# A minibinder against a nucleoside 2-deoxyribosyltransferase

Water is comfortable around charged side chains and exposed backbone, so a binder that covers them must offer something in return. That is the problem at this site on a nucleoside 2-deoxyribosyltransferase from Alteromonadales, where a β-strand and small hydrophobic patches lie among both acidic and basic residues. Every structure and binding effect described here is computed, and none is measured.

Target sequence: MKLFIRQSFTQADSGQESLVQSVIDEIRREYACADFLTGTHALNKNSFIEYFEHQMKQEFTAKSFRQYRLGLIEQCDALIFIRTSMSESGAYELAYNLHSQKPKPVFYAHWVNAPIKTTLLRELDDEYPLVYNAFNSSDDILAGLSVFFKRYDLLEVESALA

Starting binder: MSEELRRVVNLTRGYVRYLLPGISEEDLEEAMEELIDALRAARETKRAIVDAGEGLAVHLKYDPKHDSVDIRIYKGGFRVSRLYAPASQLN

The two are predicted to dock like this:
């Protein structure tokens, strides 16, 4: 199972950053069999640029980065948004997926202190394969993900011995 | 009270406090007690509404396909949050 994790930091709040990192760590621990396409280099832009240019053998530009991110969305089986604030990049990536020919399921988690107020981001679950989830701790995320993965049959059936 | 019921109620309590910062502790706990009862009875009642005042309401709907409770939070007529909890664990 290939997962695309998008996290957004409003800024600047070491408590929020710690919460989001704790959530990501718990997701990776609970679903260790999954292939995480993102979430390993989100902590430092400069180290990501260096990683990108050495691994992809491409110059980091707005175009090459956009093509890279959108390509990961096309490769993934599901998207996980961990939203602690509004994010232009998050909204862009969400809309790209939801309006593709075969939208991937989206787990759209929002921090309780960051309610969804933008009209265009409300009630998307009525039209798209999307599940909202309010959270204030990693336990809230893990409980919601369990329901989400079951709803979309994203967990592999236990493999029979070959 | 089960661990999952406690988690859902604690999450909802925190969110109501954020959305209604002037709510009294008495009114908040009355709403949470009503929520506990509604969550426990969700399979039987199929639907319930817990009104916390000031335009804030928690709507519950049982989903028999997934044996889960669909929990929707409204403020001022708008759905501001939604989550699901497995009904078998809300005891």
């Amino acid at each position: 199972m290939k997962l695309f994790i998008r996290q957004s930091f409003t800024q600047a709040d070491s408590g929020q950053e710690s919460l989001v990192q704790s959530v990501i760590d718990e997701i990776r621990r609970e679903y260790a069999c999954a292939d995480f396409l993102t979430g390993t280099h989100a902590l430092n832009k400069n180290s990501f640029i260096e990683y990108f240019e050495h691994q992809m053998k491409q110059e980091f530009t707005a175009k090459s980065f956009r093509q890279y991110r959108l390509g990961l969305i096309e490769q993934c089986d599901a998207l996980i948004f961990i939203r602690t604030s509004m994010s232009e990049s998050g909204a862009y990536e969400l809309a790209y997926n939801l309006h593709s020919q075969k939208p991937k399921p989206v787990f759209y988690a929002h921090w309780v202190n960051a309610p969804i107020k933008t009209t265009l981001l409300r009630e998307l679950d009525d039209e798209y394969p999307l599940v909202y989830n309010a959270f204030n701790s990693s336990d809230d995320i893990l409980a919601g993900l369990s329901v989400f993965f079951k709803r979309y049959d994203l967990l592999e059936v236990e493999s029979a011995l070959a | 009270m089960s661990e999952e019921l406690r988690r859902v109620v604690n999450l909802t309590r925190g969110y109501v406090r954020y959305l209604l910062p002037g709510i009294s502790e008495e009114d908040l706990e009355e709403a949470m007690e009503e929520l506990i009862d509604a969550l426990r009875a969700a399979r039987e009642t199929k639907r319930a509404i817990v009104d916390a005042g000031e335009g804030l309401a928690v709507h519950l709907k049982y989903d028999p396909k997934h044996d889960s409770v669909d929990i929707r939070i409204y403020k001022g007529g708008f759905r501001v949050s939604r989550l699901y909890a497995p009904a078998s664990q809300l005891n």

The binder has 91 residues, so any residue numbered above 100 belongs to the target. Its first helix presents Arg7, Leu11, Tyr15 and Tyr18, while its fourth strand runs alongside the target strand around Asn133. Each design is made from, and compared with, the baseline: the best design so far.

## The fourth strand and the charges around the site

The first design carries His66Arg + Phe78Asp, and its predicted affinity holds about steady. Binder Phe78 only grazes target Arg122, whereas Asp78 forms a salt bridge with it. Arg66 rests on target Arg151 as the histidine does, but brings like charges together. A gain and a penalty may be cancelling, though the pair cannot establish that. Neither mutation is kept.

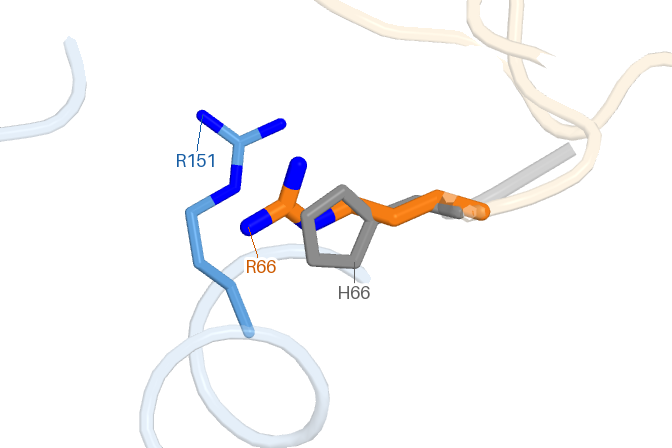
His66Arg beside target Arg151, with the old side chain in gray, the new one in orange and the target residue in blue. Here and below, any dashes link polar atoms that lie close in one sampled model; the description keeps to bonds found in a majority of the models.

Introducing Phe78Leu + Arg79Lys lowers predicted affinity. In the baseline, binder Arg79 lies against target Glu123 and pairs with Asp125, while Phe78 makes little contact. Lysine keeps the charge but lacks arginine's broad hydrogen-bonding group, which may matter here. The variant cannot be placed reliably on the target, however, and neither mutation can be singled out. The baseline stands.

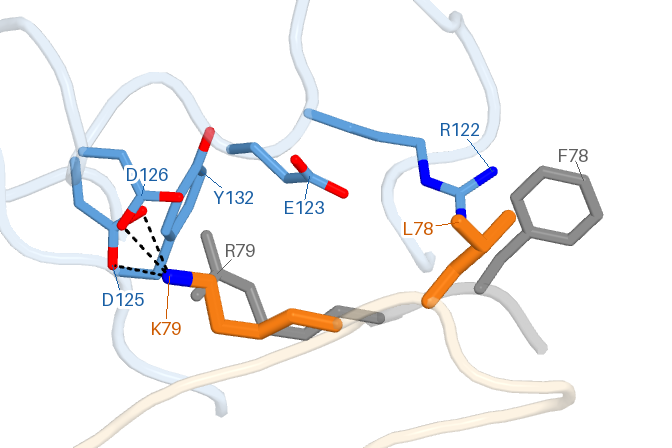
Phe78Leu + Arg79Lys near target Arg122, Glu123, Asp125 and Asp126.

With Arg7Glu in place, the binder is expected to bind far worse. Arg7, on the first helix, lies across target Asp139, Asp140 and Ala143 and forms a salt bridge with Asp140. No dependable bound structure emerges for the variant, but repulsion between the glutamate and those aspartates is a likely cause. Arg7 stays.

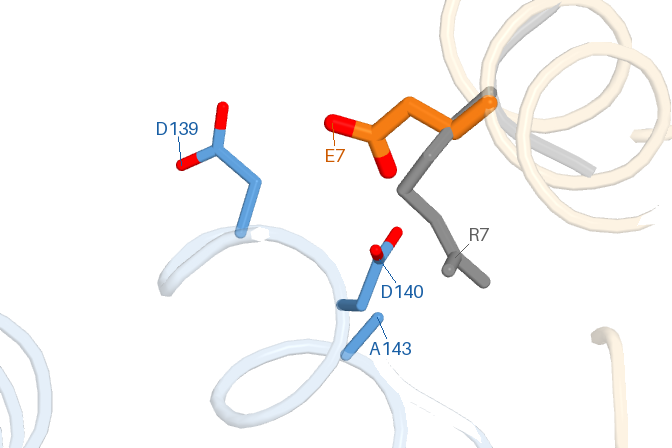
Arg7Glu, overlaid on the baseline's pose, with target Asp139, Asp140 and Ala143.

In the Leu83Phe variant, predicted recognition of the target is better. Leucine merely brushes target Tyr132, Asn133 and Ala134, while phenylalanine settles against Asn133 and Ala134. Next door, binder Arg82 gains a backbone-to-backbone hydrogen bond with Ala134, suggesting that the larger side chain helps seat one strand against the other. This becomes the baseline.

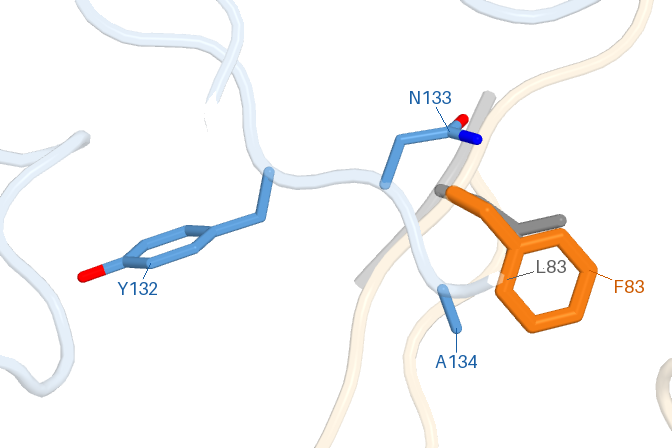
Leu83Phe beside target Tyr132, Asn133 and Ala134.

The binder is next modified through Phe78Glu, and its computed affinity rises. A glancing contact with target Arg122 becomes a salt bridge, which apparently outweighs binder Tyr84 losing touch with target Arg151. The earlier Asp78 makes the same bridge without a net gain, perhaps because of its shorter reach or the accompanying His66Arg. Glu78 joins Phe83 in the baseline.

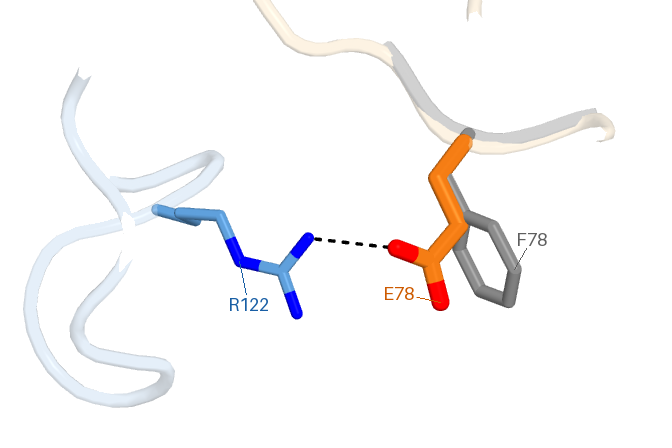
Phe78Glu beside target Arg122.

Introducing Tyr84Leu decreases modelled affinity. Both side chains cover target Val131 and Val147, so their contacts alone do not explain the drop. Binder Arg82 does end up near the like charge of target Arg151, and leucine may fill the space less well than a flat ring. Tyr84 is retained.

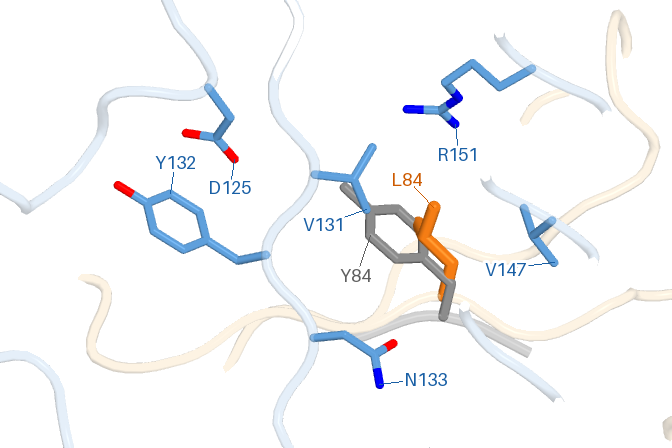
Tyr84Leu among target Val131, Asn133, Val147 and Arg151.

## The first helix and the acidic patches

With Glu4Tyr in place, predicted binding is far weaker. Glu4 hardly reaches target Ala143, and tyrosine only skims Ala143 and Asp139. The larger change is one helical turn away, where binder Arg7 loses its salt bridge to Asp140 and its packing on Asp140 and Ala143. Glu4 may help position that arginine, and it remains in the baseline.

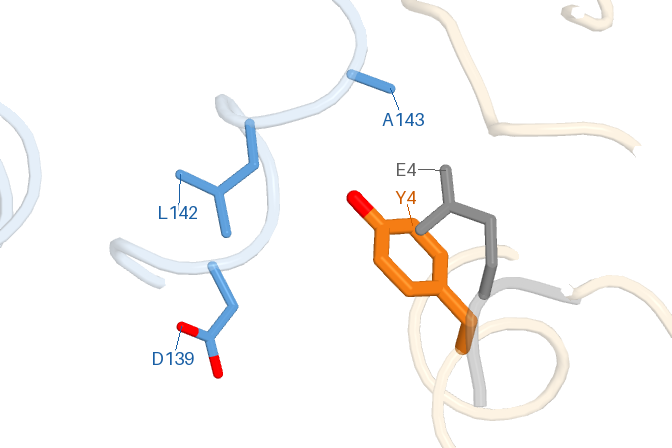
Glu4Tyr near target Asp139, Leu142 and Ala143.

In the Glu3Arg + Gly14Glu variant, recognition is predicted to improve. Neither original residue has a steady target contact. Arg3 now forms a salt bridge with target Asp139, and Glu14 lightly touches Asn136. Elsewhere, binder Tyr15 gains packing on Ala134 and Tyr84 regains Arg151. The new charge pair could help, as could replacing a flexible glycine in a helix, but the credit cannot be divided. Both mutations are carried forward.

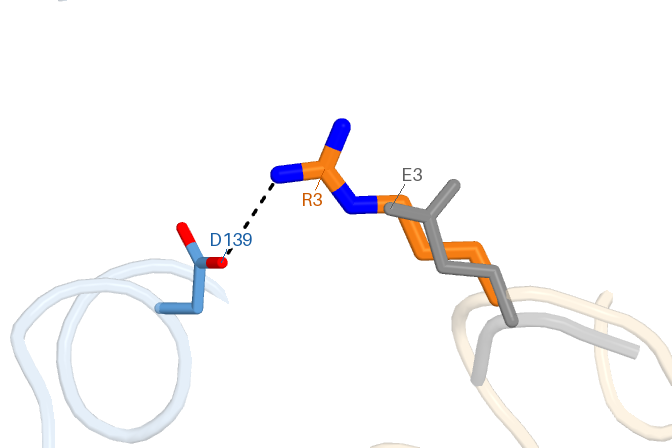
Glu3Arg beside target Asp139.

Arg79Val modifies the binder's strand, and predicted affinity falls sharply. In this baseline, Arg79 bridges to target Asp125 and Asp126, whereas the short, uncharged valine makes no lasting contact. Binder Asp63 gains a salt bridge to Arg151 as Tyr84 loses contact with it. The acidic patch probably needs a long, positive partner, and Arg79 stays.

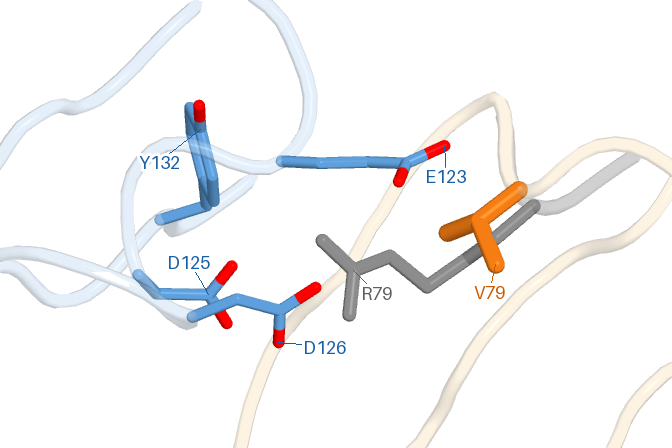
Arg79Val near target Glu123, Asp125, Asp126 and Tyr132.

Introducing Glu4Trp greatly decreases computed affinity. Tryptophan gives up even the glutamate's faint contact with target Ala143, and binder Arg7 again loses packing on Asp140 and Ala143. Both aromatic replacements thus disturb the same neighbor, a hint that a residue can matter while scarcely meeting the target. The baseline is unchanged.

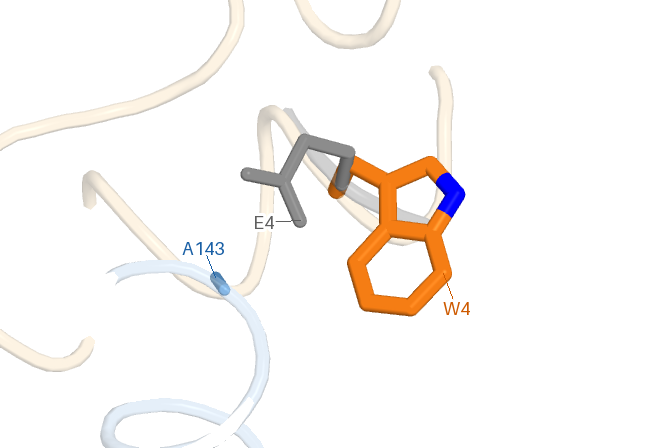
Glu4Trp near target Ala143.

## Where helix and strand meet the target's sheet

With Ser81Trp in place, the binder is predicted to bind much less well. Serine's hydrogen bond to target His110 is exchanged for packing on Ala134. Distant contacts shift too: binder His66 loses a backbone hydrogen bond to Lys150 and Ser68 leaves Val147, although Tyr15 reaches Pro115 and Asp63 pairs with Arg151. The bulky ring may change how the whole binder sits. Ser81 is kept.

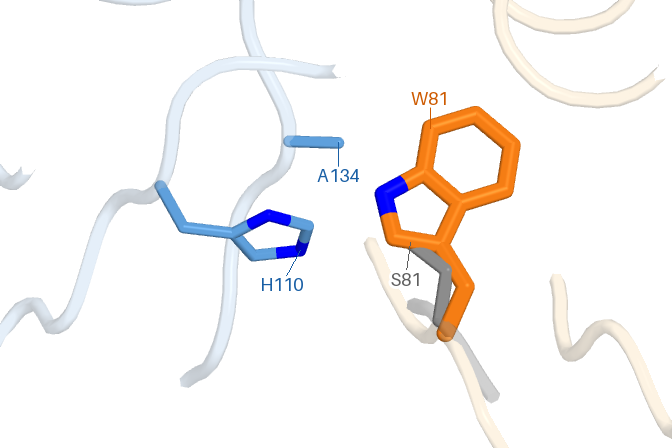
Ser81Trp with target His110 and Ala134.

In the Tyr18Phe variant, modelled recognition is about the same. Either ring lies against Asn113 and Pro115 in a target loop, suggesting that the hydroxyl adds little. Binder Tyr84 loses its Arg151 contact without evident cost. The baseline keeps Tyr18.

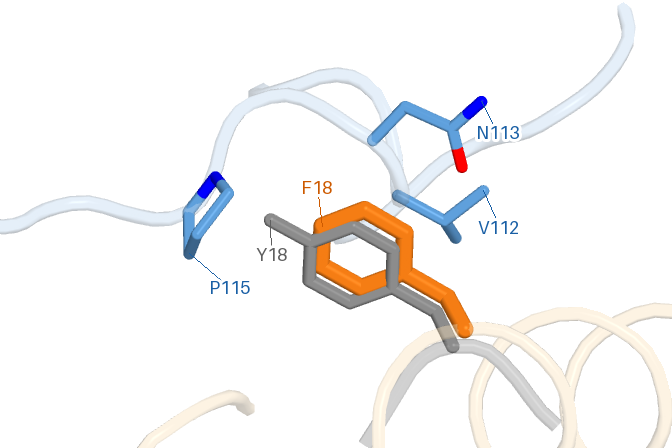
Tyr18Phe beside target Val112, Asn113 and Pro115.

The next design carries Arg82Tyr + Tyr84Arg, and its predicted affinity drops steeply. Tyr82 rests on target Asp125 and Tyr132 but lacks the arginine's salt bridge to Asp125 and backbone hydrogen bond with Ala134. Arg84 keeps the tyrosine's packing partners while placing a positive charge beside target Arg151. Binder Ser68 and Pro86 also come off Val147, and His66 loses its bond to Lys150. Either mutation could be responsible, and neither is kept.

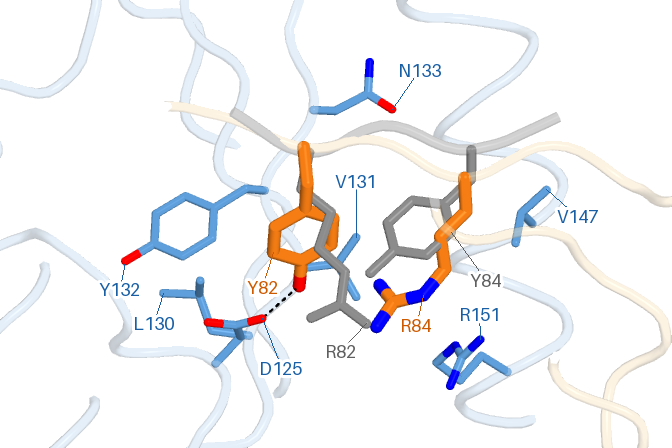
Arg82Tyr + Tyr84Arg among target Asp125, Val131, Tyr132, Val147 and Arg151.

Introducing Tyr15Leu increases predicted affinity. Leucine keeps the contacts with target Val112 and Ala134 and gives up His110. Binder Tyr84 gains a backbone hydrogen bond to Asn133, so a smaller hydrophobic side chain on the helix may let the strand settle more favorably. The gain comes despite Arg3 losing its bridge to Asp139. This becomes the baseline.

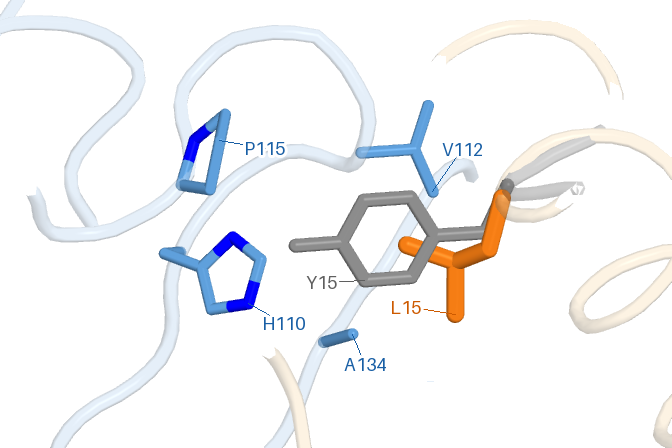
Tyr15Leu among target His110, Val112, Pro115 and Ala134.

With Leu15Phe + Arg82Val in place, binding is expected to weaken. Phe15 restores a ring against target His110, while Val82 keeps the backbone bond with Ala134 but forfeits the Asp125 salt bridge. Target Asn133 loses both the packing of Phe83 and the hydrogen bond with Tyr84. Salt bridges gained from binder Arg3 to Asp139 and Asp70 to Arg151 apparently do not compensate. Both mutations are plausible contributors, and the baseline stands.

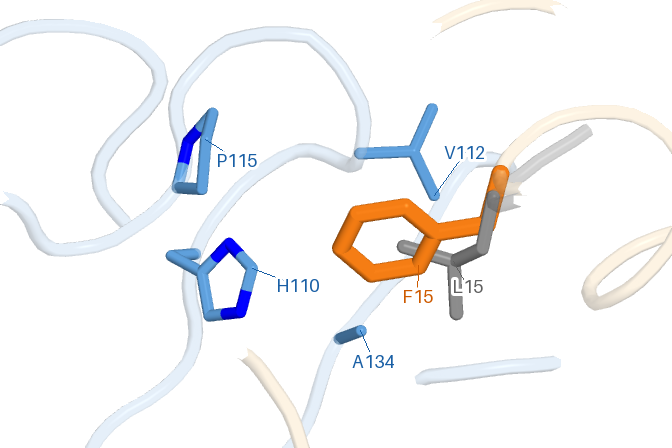
Leu15Phe among target His110, Val112, Pro115 and Ala134.

In the Leu11Phe + Tyr84Phe variant, predicted recognition is far poorer. Phe11 still meets target Ala134 and Phe135 but trades Asp140 for Val112 and Asn136. Phe84 packs as tyrosine does, without the hydrogen bond to Asn133. Meanwhile, Ala134 loses its contacts with binder Leu15 and Phe83 and its backbone bond with Arg82. Crowding at position 11, the missing hydroxyl at 84, or both may loosen this region. Neither mutation is kept.

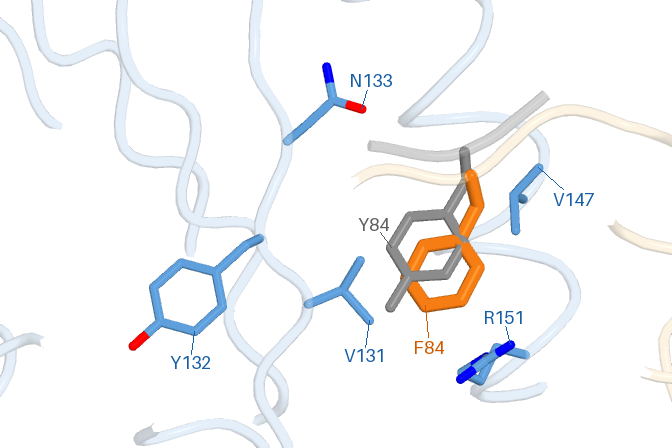
Tyr84Phe among target Val131, Asn133, Val147 and Arg151.

## The whole interface

The best design of the series carries Glu3Arg + Gly14Glu + Tyr15Leu + Phe78Glu + Leu83Phe. It is predicted to bind far better than the start, and its interface is modelled with confidence.

Final binder: MSRELRRVVNLTRELVRYLLPGISEEDLEEAMEELIDALRAARETKRAIVDAGEGLAVHLKYDPKHDSVDIRIYKGGERVSRFYAPASQLN

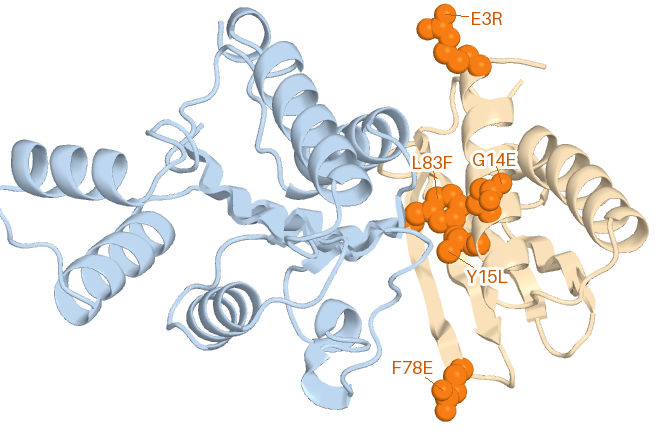
The final complex, with the target in pale blue, the binder in pale orange and side chains that differ from the start as orange spheres.

The predictions favor a closely fitted hydrophobic center around target Ala134, supplied by binder Leu11, Leu15 and Phe83. Size is specific to the position: leucine does better than tyrosine at 15, while phenylalanine does better than leucine at 83. Alongside, they favor backbone pairing through Arg82, a small hydrogen-bonding Ser81 facing target His110, and Tyr84 over target Val131 and Val147. At binder position 18, either tyrosine or phenylalanine serves.

Around that center, the predictions favor charges matched to each patch: binder Arg7 to target Asp140, Arg79 and Arg82 to Asp125, and Glu78 to Arg122. Arg3 and Glu14 are supported only as a pair. The changes to avoid are an acid at binder position 7, a short hydrophobic residue at 79, and bulky rings at 4 or 81. With less certainty, since those mutations never appear alone, the predictions also discourage new positive charge beside target Arg151.